# Editing a minibinder against a TypA/BipA protein

The target was a TypA/BipA C-terminal domain-containing protein from Actinomycetota.

Target sequence: MIADRAGVVTPFAMINLQERGSFFVQPTSEVYEGMIVGENSRADDMEVNITKEKKLTNMRAASSDTFENLTPPRNLTLEEFLEFAREDECVEVTPESIRIRKVILDANERMRASRSRARA

Starting minibinder: SYYRMVKYFYDTFRKDLIENGASKKDLKELDDFFRDFLKRYPAEKITWKEAVRFLKEGMKVHLRILNR

Backbone model:
């Protein structure tokens, strides 16, 4: 799962996306376009809006119990991220965090690069 | 600790209540809920399950206030 924009992770986005895989991030995490925010249960890369906000007044139809099923993030070590990373991905290490991202952050540029290889 | 996550939810609830015209008495109800939660679960010991419980219970408080 690849973040499609910069922002802050929301529980609302996570509850809607958690059926598709497991997360490396949590609410309050800062993300950017091209950052890998979780492992997709399918082999394909998937671009997601993990920063989606919803007005709380619009959540009345959603059960308050919906969030009880929110799963905790997977806390990978540096070694685990290095084993997880593909050839088109890299691991960022800062004093505050370890993150994984696509080498090519822009989704359109990354898509064109993938299509060029497939035509061969 | 997941205290930053709990604080984020509290700030989000409070901002939404203000935007929807909540009274000072209603805001105090939310503020009291947050304070009482932190008495039960000290900030340095908040687990994921407890942070999610805060979101669930805080949503109930939030909706109760909005429905007045």
């Amino acid at each position: 799962m690849i973040a499609d924009r910069a922002g802050v992770v929301t529980p609302f986005a996570m509850i809607n996306l958690q059926e598709r895989g497991s997360f490396f991030v949590q609410p309050t995490s800062e993300v950017y376009e091209g950052m890998i925010v979780g492992e997709n249960s399918r082999a394909d890369d998937m671009e997601v809006n993990i920063t989606k906000e919803k007005k709380l007044t619009n959540m009345r139809a959603a059960s308050s119990d919906t969030f009880e099923n929110l799963t905790p993030p997977r806390n990978l070590t540096l070694e685990e991220f290095l084993e997880f990373a593909r050839e088109d991905e890299c691991v960022e290490v800062t004093p505050e965090s370890i993150r994984i991202r696509k080498v090519i952050l822009d989704a359109n540029e990354r898509m064109r690069a993938s299509r060029s290889r497939a035509r061969a | 600790s997941y205290y930053r996550m709990v604080k984020y939810f509290y700030d989000t609830f409070r901002k939404d209540l203000i935007e929807n015209g909540a009274s000072k008495k209603d805001l105090k109800e939310l503020d009291d809920f947050f304070r009482d939660f932190l008495k039960r679960y000290p900030a340095e010991k908040i687990t994921w399950k407890e942070a999610v419980r805060f979101l669930k219970e805080g949503m109930k408080v939030h909706l109760r206030i909005l429905n007045r």

All structures and binding outcomes here were computed, and none was measured.

## 1. Y8N, D16M, K60D, L63F

The mutant combining Y8N, D16M, K60D and L63F came out behind the starting design in the prediction. The original side chains had touched target Thr28, Leu56, Ser64 and Arg60, respectively. Their replacements could not be placed reliably, so the cause stayed unclear.

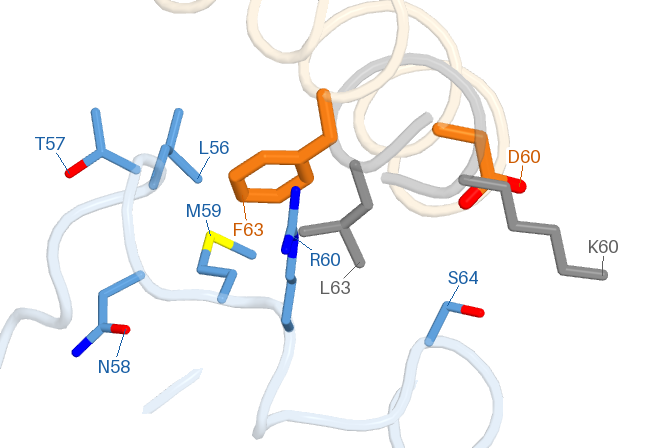
L63F and K60D, with old side chains in gray, new ones in orange, and target residues including Arg60 and Ser64 in blue. Here and below, any dashes link polar atoms that lie close in one sampled model; the text goes by what most predictions agree on, which may be fewer bonds.

## 2. V52Y, L55I, M59V, H62K

Together, V52Y, L55I, M59V and H62K came out far behind. This face of the binder's third helix had rested on target Pro11, Leu56, Met59, Phe67 and Leu70. No dependable complex emerged, perhaps because the reshaped face fitted that nonpolar surface poorly.

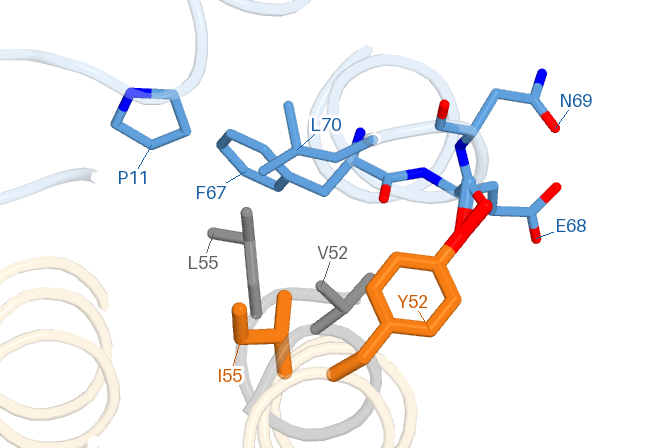
V52Y and L55I beside target Pro11, Phe67 and Leu70.

## 3. M59L

M59L came out ahead in the prediction and became the working design. The binder's methionine had packed against target Leu56 and Met59, whereas leucine met target Met59, Ser64 and Phe67. Its shorter, branched shape may have suited this largely hydrophobic patch better.

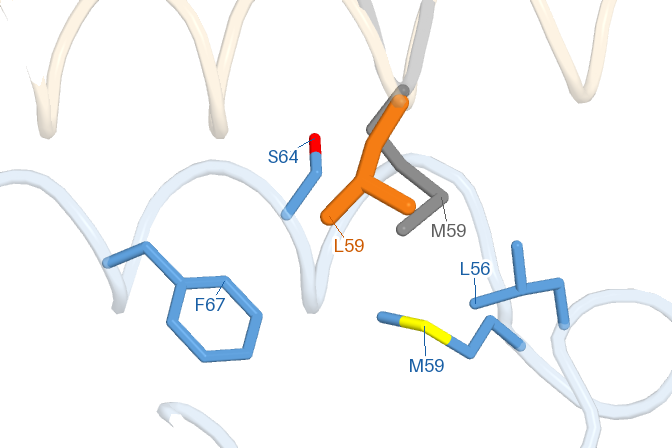
M59L among target Leu56, Met59, Ser64 and Phe67.

## 4. M5W, D16L, W48S, L55I

With M5W, D16L, W48S and L55I, the mutant fell far behind and had no convincing placement. Binder Trp48 had lain against target Pro27 and the Leu70–Pro73 loop, hydrogen-bonding to the Leu70 backbone. Serine could hardly cover that surface, though the other edits may also have hurt.

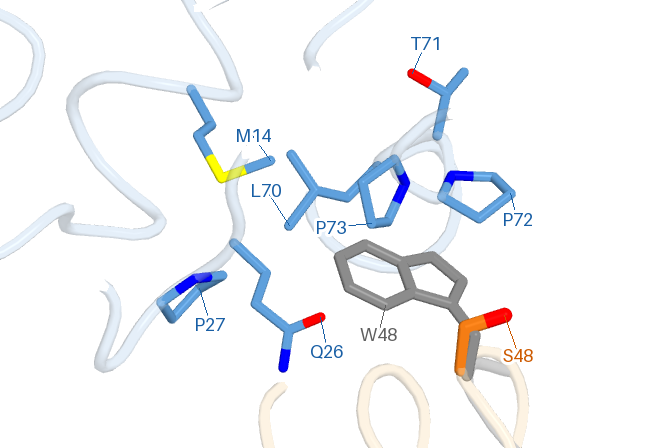
W48S, laid onto the earlier design's pose, near target Pro27 and Leu70–Pro73.

## 5. M5H

M5H alone put the mutant far behind. Met5, in the binder's first helix, had packed against target Pro27. The new arrangement was uncertain, but a rigid, polar ring was plausibly a poor substitute for a flexible, nonpolar chain.

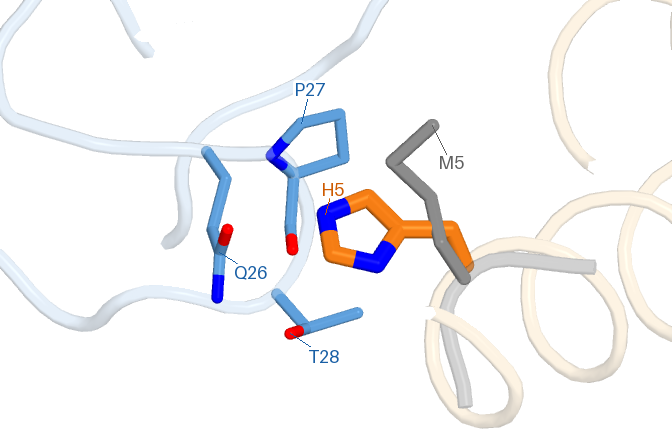
M5H beside target Gln26, Pro27 and Thr28.

## 6. F13Y, D16S, R53P, L63F

The combination of F13Y, D16S, R53P and L63F came out far behind, with no trustworthy complex. Binder Phe13 and Asp16 had contacted target Leu56, and binder Leu63 had met target Met59 and Ala61. Binder Arg53 had only grazed target Glu68, but proline there may have disrupted the third helix.

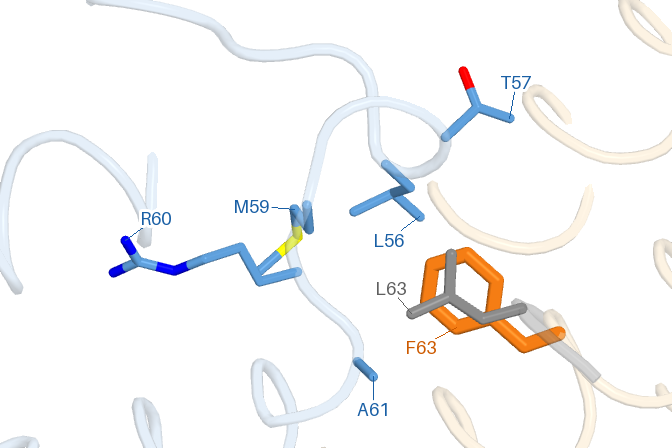
L63F near target Met59, Arg60 and Ala61.

## 7. F34M, L55G, H62F, L66H

F34M, L55G, H62F and L66H together came out ahead, and all entered the working design. Binder Phe62 kept histidine's contact with target Leu56 and added Thr57, which binder His66 touched as leucine had. Binder Gly55 gave up leucine's packing on target Pro11 and only brushed Phe67. Position 34, in the second helix, made no lasting target contact either way.

Elsewhere, binder Tyr2 gained a hydrogen bond to target Gln26, and binder Arg4 replaced Tyr8 against target Thr28. Phenylalanine's broader nonpolar face may have helped, but no edit was tested alone.

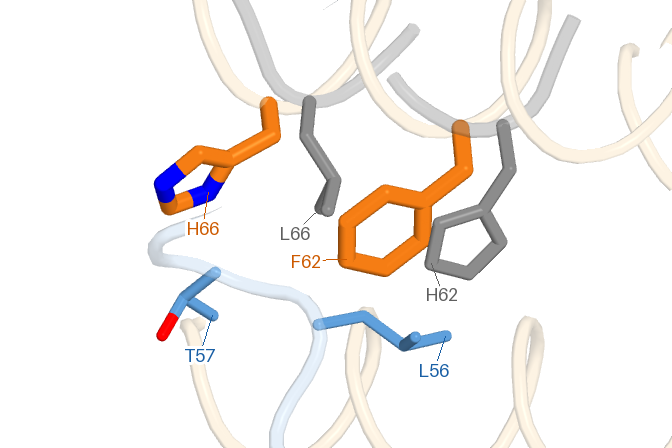
H62F and L66H beside target Leu56 and Thr57.

## 8. R4K

R4K came out about level and was not kept. Lysine in the first helix packed against target Thr28 just as arginine had, suggesting that either long, positive side chain could serve.

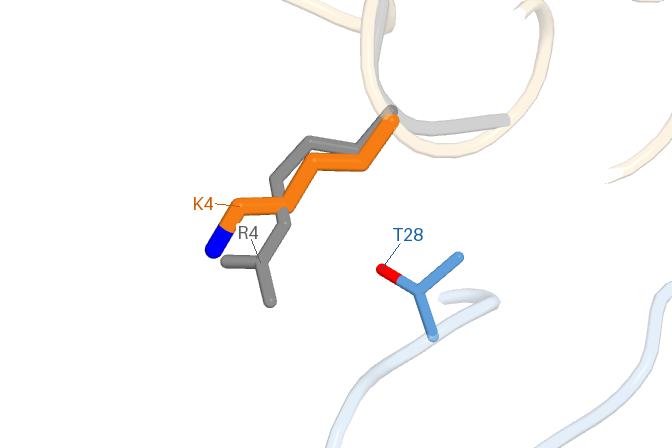
R4K next to target Thr28.

## 9. Y8M, F9H, E50N, L59M

A mutant carrying Y8M, F9H, E50N and L59M finished far behind in the prediction. Binder positions 8 and 9 both lost target Phe12, while position 59 traded target Ser64 and Phe67 for Leu56. Position 50 stayed off the interface. Poorer coverage of the target's aromatic rings was a possible cause.

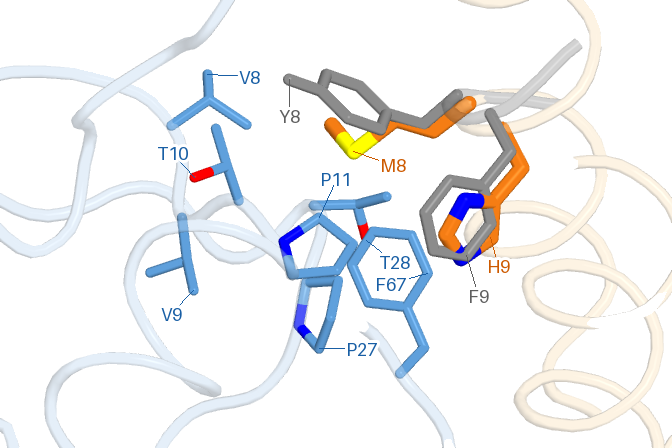
Y8M and F9H near target Pro11, Thr28 and Phe67.

## 10. K56H

K56H came out behind. The lysine, in the third helix, had formed salt bridges with target Asp65 and Glu68 while packing on Ser64, Phe67 and Glu68. Histidine retained only the Glu68 packing, probably because it was shorter and mostly uncharged.

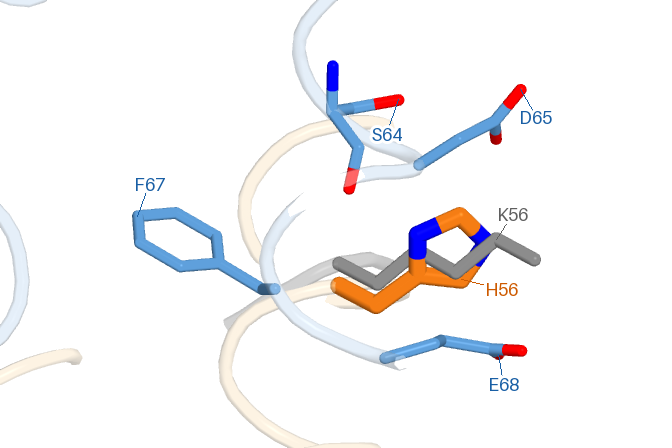
K56H facing target Ser64, Asp65, Phe67 and Glu68.

## 11. W48V

W48V left the mutant far behind. Valine still touched target Leu70 and Pro72 but lost Pro27, Thr71, Pro73 and the hydrogen bond to the Leu70 backbone. This proline-rich site apparently suited tryptophan's broad ring and NH donor, both of which valine's side chain lacked.

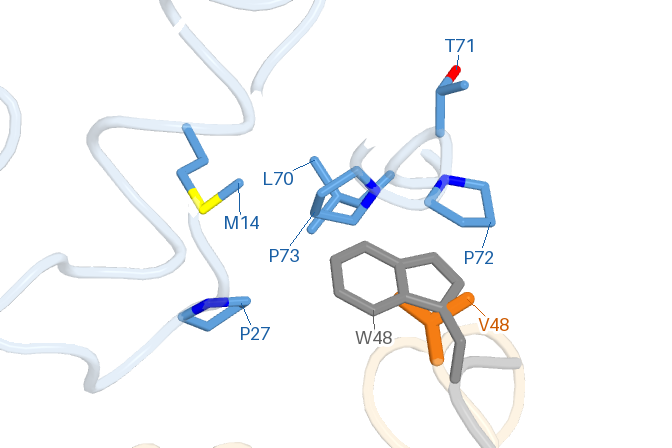
W48V against target Pro27 and Leu70–Pro73.

## 12. L59M

Restoring methionine with L59M came out behind in the prediction. The side chain returned to target Leu56 and Met59, giving up Ser64 and Phe67. This mirrored mutant 3, so the preference for leucine held in both backgrounds.

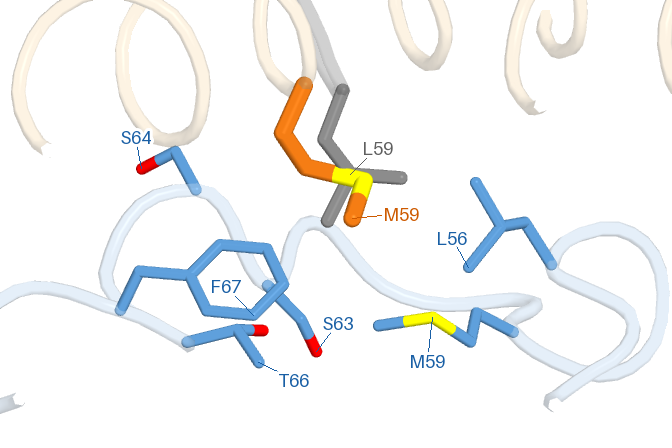
L59M among target Leu56, Met59, Ser64 and Phe67.

## 13. Y2N, Y8M, F9M, H66L

Y2N, Y8M, F9M and H66L together finished roughly even with the working design, which stayed unchanged. Binder Asn2 lost target Gln26, and binder Leu66 kept target Thr57. Binder Met8 left target Pro11 and Phe12 for Thr28, but binder Met9 preserved phenylalanine's contacts with target Pro11, Phe12 and Phe67. Unlike the histidine in mutant 9, a nonpolar replacement seemed able to cover that patch.

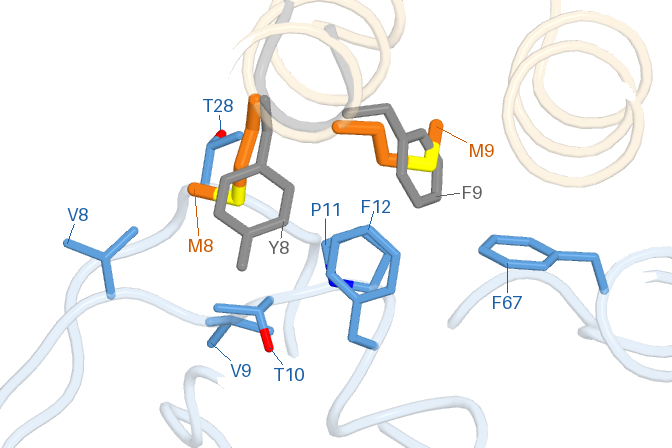
Y8M and F9M near target Pro11, Phe12, Thr28 and Phe67.

## 14. F13M

With F13M, the mutant came out behind. Both side chains reached target Leu56 from the first helix, although binder Asp16 stopped packing there after the edit. The contacts offered only a partial explanation; the rigid ring may have supported this region better.

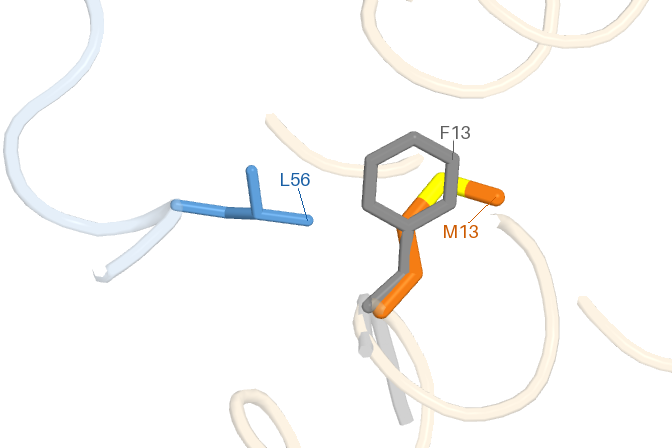
F13M beside target Leu56.

## 15. Y8M

On its own, Y8M came out about level and was not adopted. Methionine kept target Thr10 and exchanged Pro11 and Phe12 for Thr28, while binder Thr12 picked up target Phe12, possibly compensating. This edit alone therefore did not explain mutant 9.

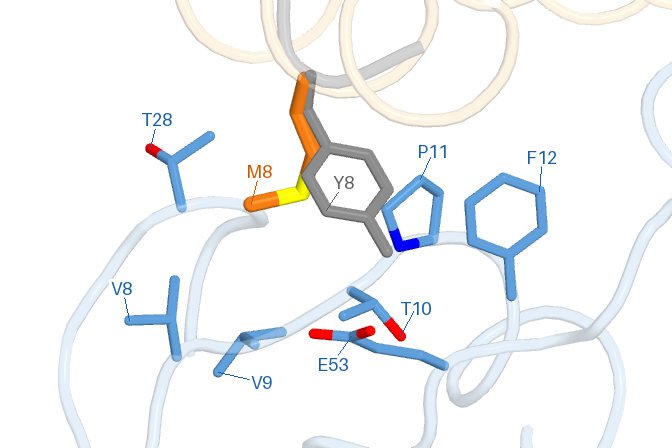
Y8M near target Thr10, Pro11, Phe12 and Thr28.

## 16. Y8V, W48Y, L59S, K60Y

Y8V, W48Y, L59S and K60Y sent the mutant far behind, leaving its position on the target unresolved. It lacked both the tryptophan that had covered the target's proline-rich loop and the leucine that had met target Met59 and Phe67. Those losses were likely contributors, given mutants 11 and 12.

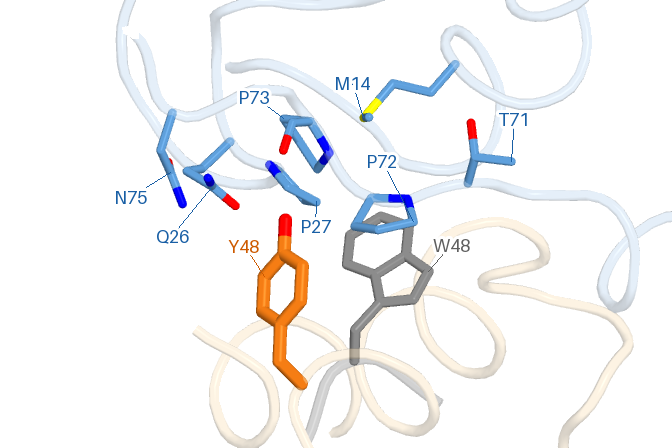
W48Y, laid onto the earlier design's pose, near target Pro27, Pro72 and Pro73.

## 17. D16Q

D16Q came out ahead in the prediction and was kept. Aspartate, in the first helix, had packed on target Leu56 and hydrogen-bonded to its backbone. Glutamine did the same and added a bond to the backbone of target Lys54, probably because its longer amide side chain could both donate and accept. Binder Leu59 also gained contact with target Leu56.

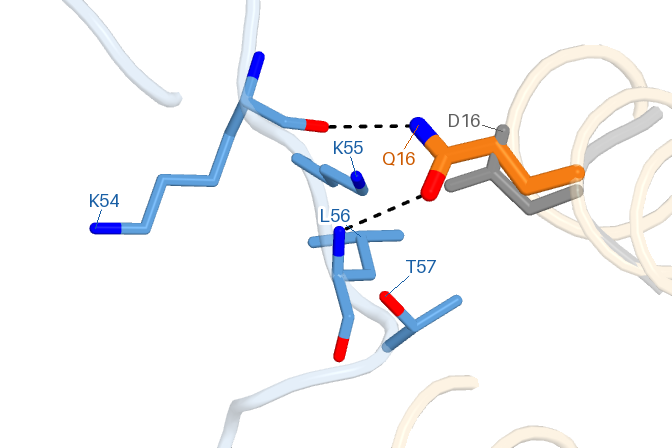
D16Q alongside target Lys54, Lys55, Leu56 and Thr57.

## What the predictions favored

Mutant 17 was the best design overall, far ahead of the start in the prediction. It carried D16Q, F34M, L55G, M59L, H62F and L66H.

Final sequence: SYYRMVKYFYDTFRKQLIENGASKKDLKELDDFMRDFLKRYPAEKITWKEAVRFGKEGLKVFLRIHNR

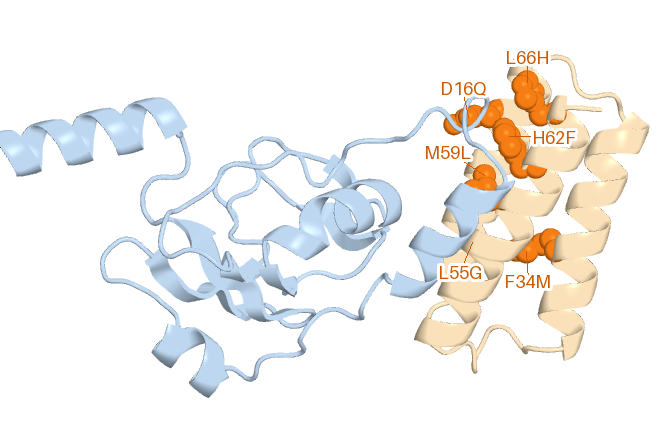
The final complex, with the target in pale blue, the binder in pale orange and side chains that differ from the start as orange spheres.

The predictions favored a largely hydrophobic face on the binder's first and third helices, with well-placed polar groups. Binder Trp48 covered the target's proline-rich loop and bonded to its backbone. Binder Leu59 fitted against target Met59 and Phe67, while the long, positive binder Lys56 paired with target Asp65 and Glu68. Around target Leu56, the preferred binder residues were an aromatic Phe13 and a hydrogen-bonding Gln16, joined by Phe62, whose own contribution was never isolated. Nonpolar side chains also appeared to suit binder positions 5 and 9, facing target Pro27 and Pro11, respectively.

There was room for lysine at binder position 4, methionine at 8 and, within a combined mutant, changes at 2, 9 and 66. The predictions argued against shrinking binder Trp48, putting histidine at 5 or 56, or using methionine at 13 or 59.